The target was a heme-degrading domain-containing protein from Micrococcaceae.

Target sequence: MEGSLEASIARIEAEVRELQFPGFSLDDALNLGLLLVELGKERSLPIAIDITKGEQVLFHVALPGATPDNGHWIRAKQRTAARYEVPSLLVGLRGRLGGGRIEDNAWFDQSRYAAHGGAFPIYVTGVGAVATVTVSGLPQLQDHDLVVEALRDILGSSLRD

Starting binder sequence: MRLELPAGMSPDEVRRRVREALEADPDALSFEVTIESYENLEVFLEVLKDDSFEAYLRRARRR

All structures and outcomes below were computed from models of the binding interface, not measured.

## Step 1

The binder substitutions p.Val18Thr, p.Tyr38Asn and p.Ala60Ile gave a better predicted binder than the starting design and were carried forward. Ile60 packed against target Leu26, which alanine had only grazed. Asn38 gave up tyrosine's packing on target Ser44 and Pro64, and position 18 remained off the interface. The larger hydrophobic side chain at 60 may have helped, but its effect was not isolated.

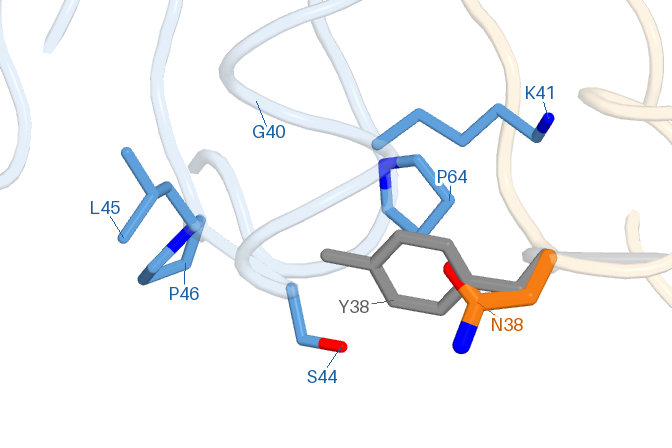
The p.Tyr38Asn substitution near target Ser44 and Pro64, with the old side chain gray, the new one orange and target residues blue. Each close-up shows one of several predicted models, with close polar atoms joined by dashes; the description keeps to bonds found in a majority of the models.

## Step 2

With p.Leu29Ile, p.Glu36Arg and p.Ile60Met, the variant ranked far lower than the best design so far. The binder shifted, and none of the new residues held a steady contact. Packing on target Gln56 and Leu26 disappeared from positions 29 and 60, and binder Leu45, Leu48 and Arg61 also lost contacts.

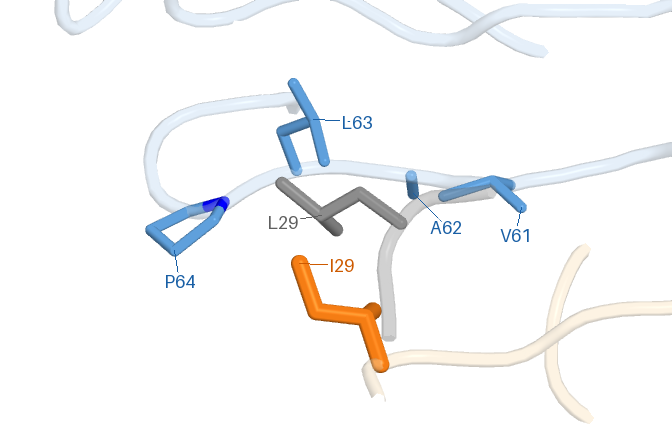
The p.Leu29Ile substitution, with the old binder laid onto the new pose and target Val61 to Pro64 drawn.

## Step 3

Combining p.Val33Ile and p.Ile35His made predicted binding much weaker, with no reliable binding geometry. The original residues had paired with the target's strand through backbone hydrogen bonds to His60 and Ala62, while packing on its Val61 and Pro64. Polar histidine may have suited this hydrophobic edge poorly.

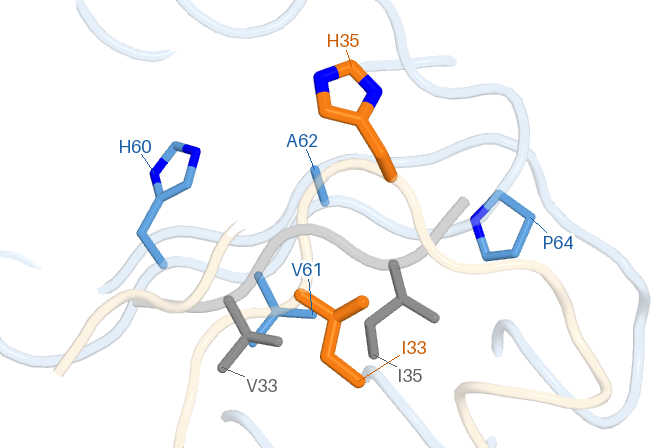
The p.Val33Ile and p.Ile35His substitutions, overlaid on the earlier pose near target His60, Val61, Ala62 and Pro64.

## Step 4

The pair p.Val33Ala and p.Leu41Lys scored far below the best design so far and could not be placed confidently. Alanine shortened the side chain that had met target Val61. Binder Leu41 had rested on target Lys41 and Leu63, where an added positive charge was plausibly unfavorable.

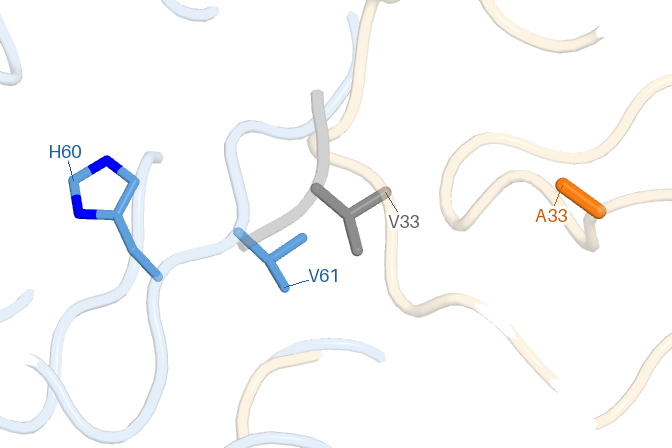
The p.Val33Ala substitution, overlaid on the earlier pose beside target His60 and Val61.

## Step 5

Introducing p.Phe31Arg, p.Leu45Gln and p.Leu57Glu produced a much poorer predicted binder with an uncertain placement. Phe31 had lain against target Leu30, Phe59 and Val61, and Leu45 against target Val37 and Lys41, largely nonpolar surfaces ill suited to polar replacements. Glu57 may also have repelled target Asp27.

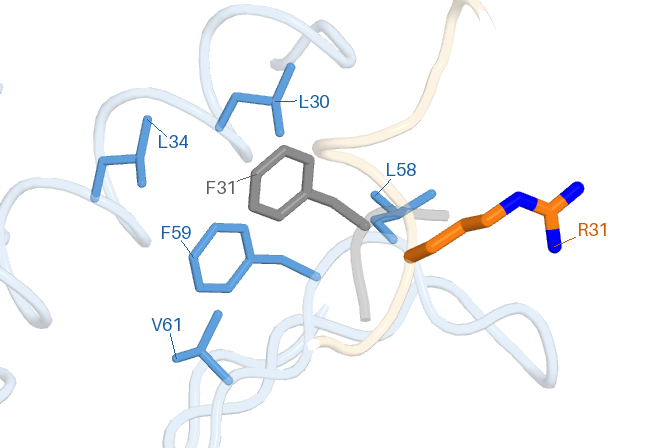
The p.Phe31Arg substitution, overlaid on the earlier pose among target Leu30, Leu34, Phe59 and Val61.

## Step 6

After p.Ile35Asn and p.Leu41Gln, the design ranked far lower, and no dependable complex emerged. Polar amides replaced the aliphatic side chains that had covered target Pro64, Leu63 and Lys41, suggesting that this patch needed hydrophobic partners.

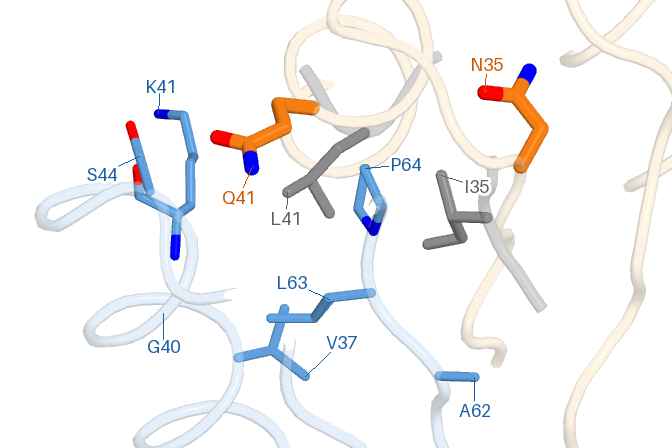
The p.Leu41Gln and p.Ile35Asn substitutions, overlaid on the earlier pose near target Lys41, Leu63 and Pro64.

## Step 7

Predicted binding was much weaker with p.Leu29Asp, p.Val33Ile and p.Ile60Ser. Asp29 only brushed the target, Ser60 lost target Leu26, and binder Phe31 lost target Val61, although binder Ser30 gained a hydrogen bond to the backbone of target Val57. Ile33 kept valine's contacts, so isoleucine here did not in itself prevent strand pairing.

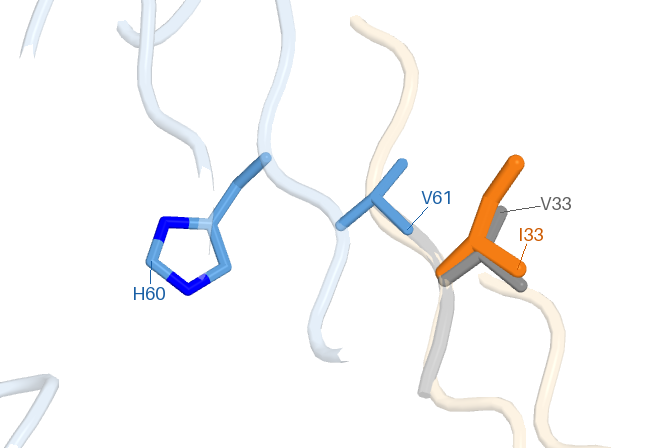
The p.Val33Ile substitution beside target His60 and Val61.

## Step 8

A variant carrying p.Ile35Lys, p.Asn38Leu and p.Leu45Phe scored far below the best design so far and had no trustworthy pose. Lysine brought charge to the position that had packed on target Pro64, and phenylalanine added bulk near target Val37 and Lys41. Either could have disrupted the fit, whereas the replaced Asn38 had made little contact.

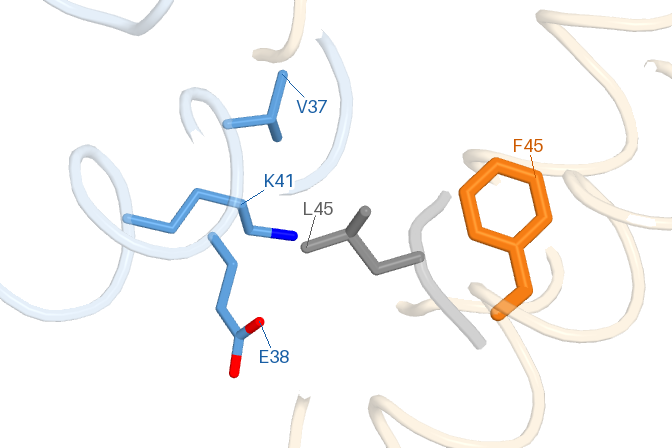
The p.Leu45Phe substitution, overlaid on the earlier pose near target Val37, Glu38 and Lys41.

## Step 9

Together, p.Ile35Tyr and p.Leu57Lys yielded a far poorer predicted binder whose position was unresolved. Leu57 had only skimmed target Asp27 and Leu30, and lysine could in principle complement the aspartate. Suspicion therefore fell on the loss of Ile35 against target Pro64, shared with steps 3, 6 and 8 but never tested alone.

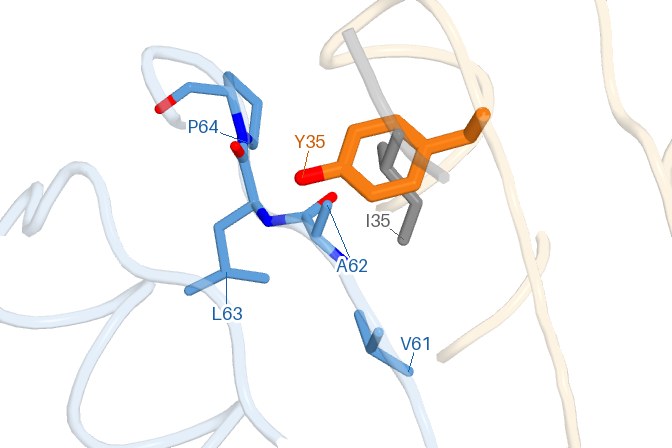
The p.Ile35Tyr substitution, overlaid on the earlier pose beside target Val61 to Pro64.

## Step 10

The set p.Val33Tyr, p.Thr34Glu and p.Asn38Trp ranked far lower. Trp38 packed on target Ser44 and Pro64, while Glu34, like threonine, hardly reached target Ala62. Tyr33 retained its backbone bonds but no longer packed on target Val61. Binder Phe31 also lost Val61, along with its bonds to target Leu58 and His60, so impaired strand pairing may have outweighed the added contacts.

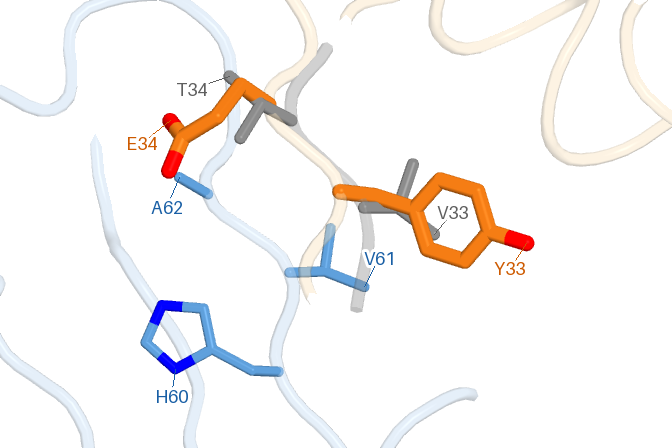
The p.Val33Tyr and p.Thr34Glu substitutions beside target His60, Val61 and Ala62.

## Step 11

With p.Leu57Arg and p.Arg62Ala, predicted binding was stronger, and this variant became the best design so far. Where leucine had made only glancing contact, Arg57 formed a salt bridge with target Asp27, hydrogen-bonded to target Asn31 and packed on target Leu30. Arginine's long stem and charged tip suited this mixed surface. Position 62 had no steady contact before or after, making Arg57 the likelier, though unproven, contributor.

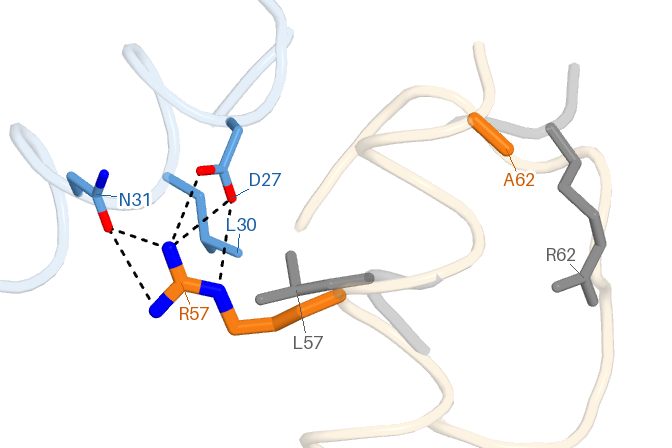
The p.Leu57Arg and p.Arg62Ala substitutions, shown with target Asp27, Leu30 and Asn31.

## Step 12

Adding p.Glu32Tyr and p.Val33Phe gave a poorer predicted binder than the step 11 design. Tyr32 kept glutamate's contact with target Val57 and added His60. Phe33 preserved the backbone bonds but, like Tyr33 earlier, lost target Val61, suggesting that a ring fitted poorly here. Binder Leu29 and Ile35 also lost packing.

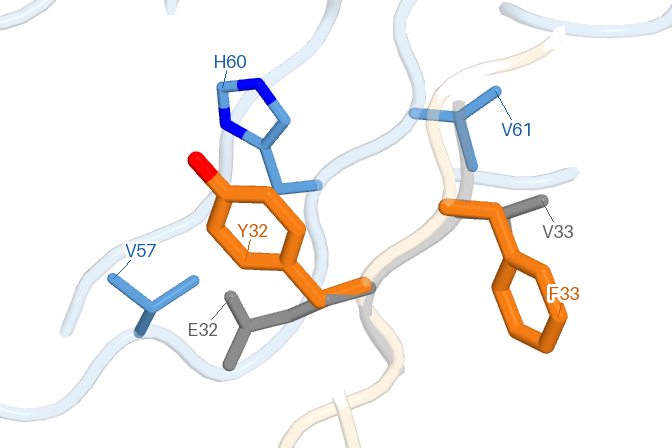
The p.Val33Phe and p.Glu32Tyr substitutions near target Val57, His60 and Val61.

## Step 13

Pairing p.Glu32Tyr with p.Glu42Met made predicted binding much weaker and left the pose in doubt. Methionine could not reproduce the salt bridge from binder Glu42 to target Lys41. Since Tyr32 had been accommodated in step 12, that loss was a plausible cause, although removing both negative charges might also have mattered.

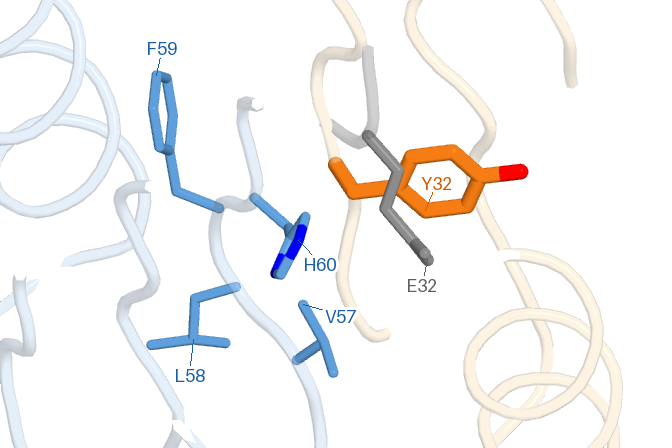
The p.Glu32Tyr substitution, overlaid on the earlier pose beside target Val57 to His60.

## Step 14

The combination of p.Asn38Trp and p.Arg57Asn scored far below the best design so far. Trp38 packed broadly, reaching target Gly40, Lys41, Ser44, Leu45, Leu63 and Pro64. The short, neutral Asn57, however, kept none of arginine's interactions, and binder Leu29, Ser30 and Phe31 each lost some packing. The extra surface at 38 apparently did not compensate.

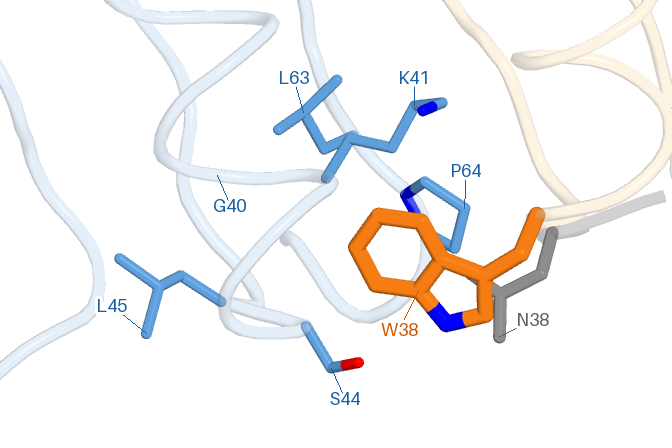
The p.Asn38Trp substitution among target Gly40, Lys41, Ser44, Leu45, Leu63 and Pro64.

## Step 15

The design bearing p.Phe31Pro and p.Leu41Val ranked much lower. Val41 retained leucine's contacts and added target Pro64. Pro31, by contrast, lost the packing on target Leu30, Leu34, Phe59 and Val61 and the backbone bonds to Leu58 and His60. Proline lacks both an aromatic ring and a backbone amide hydrogen, making it the more probable cause.

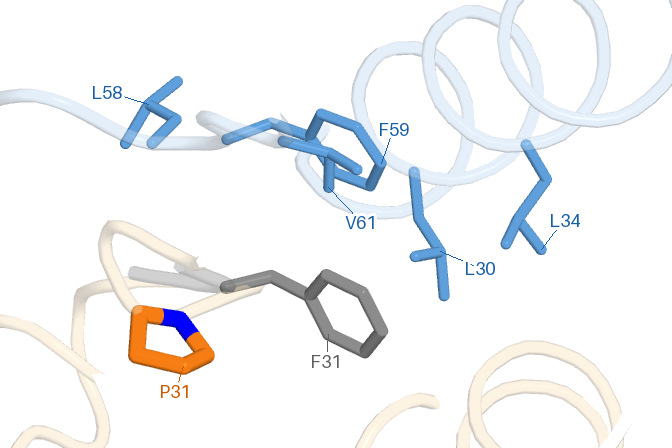
The p.Phe31Pro substitution near target Leu30, Leu34, Leu58, Phe59 and Val61.

## Step 16

With p.Pro26Glu, p.Leu29Thr and p.Glu39Ala, predicted binding was essentially unchanged, and the substitutions were not retained. Binder positions 26 and 39 made no steady contact in either form. Thr29 exchanged packing on target Gln56 for light touches nearby, suggesting that this loop contact was dispensable.

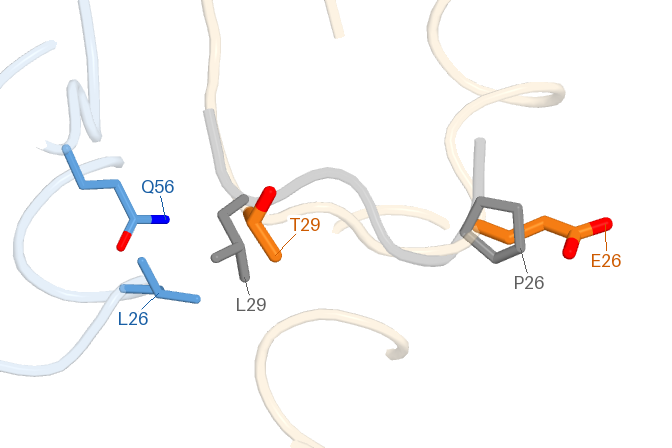
The p.Leu29Thr and p.Pro26Glu substitutions, shown with target Leu26 and Gln56.

## Final design and target preferences

The best design overall came from step 11 and carried p.Val18Thr, p.Tyr38Asn, p.Leu57Arg, p.Ala60Ile and p.Arg62Ala. It ranked higher than the starting design, and its interface was modelled with confidence.

Final binder sequence: MRLELPAGMSPDEVRRRTREALEADPDALSFEVTIESNENLEVFLEVLKDDSFEAYRRRIRAR

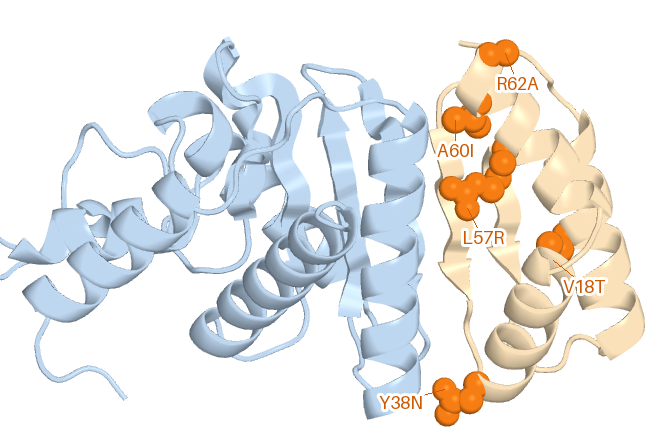
The final complex, with the target pale blue, the binder pale orange and side chains that differ from the start as orange spheres.

Although no substitution was tested alone, the predictions favored a binder strand paired with target Leu58, His60 and Ala62. That strand carried an aromatic Phe31 against target Leu30, Leu34, Phe59 and Val61, a compact Val33 against Val61, and an aliphatic Ile35 against Pro64. On the binder's helices, they favored hydrophobic residues at 41, 45 and 60, facing target Leu63, Val37 and Leu26, respectively, while the unvaried Leu48 and Phe53 covered target Leu34. Complementary charges completed the interface, with binder Glu42 meeting target Lys41, and binder Arg57 and Arg61 meeting target Asp27.

The predictions argued against proline or arginine at binder position 31, aromatic rings at 33, replacing Ile35, polar residues at 41, 45 or 60, and giving up the salt bridges from 42 or 57. They also discouraged trading strand pairing or those charge pairs for bulk at position 38.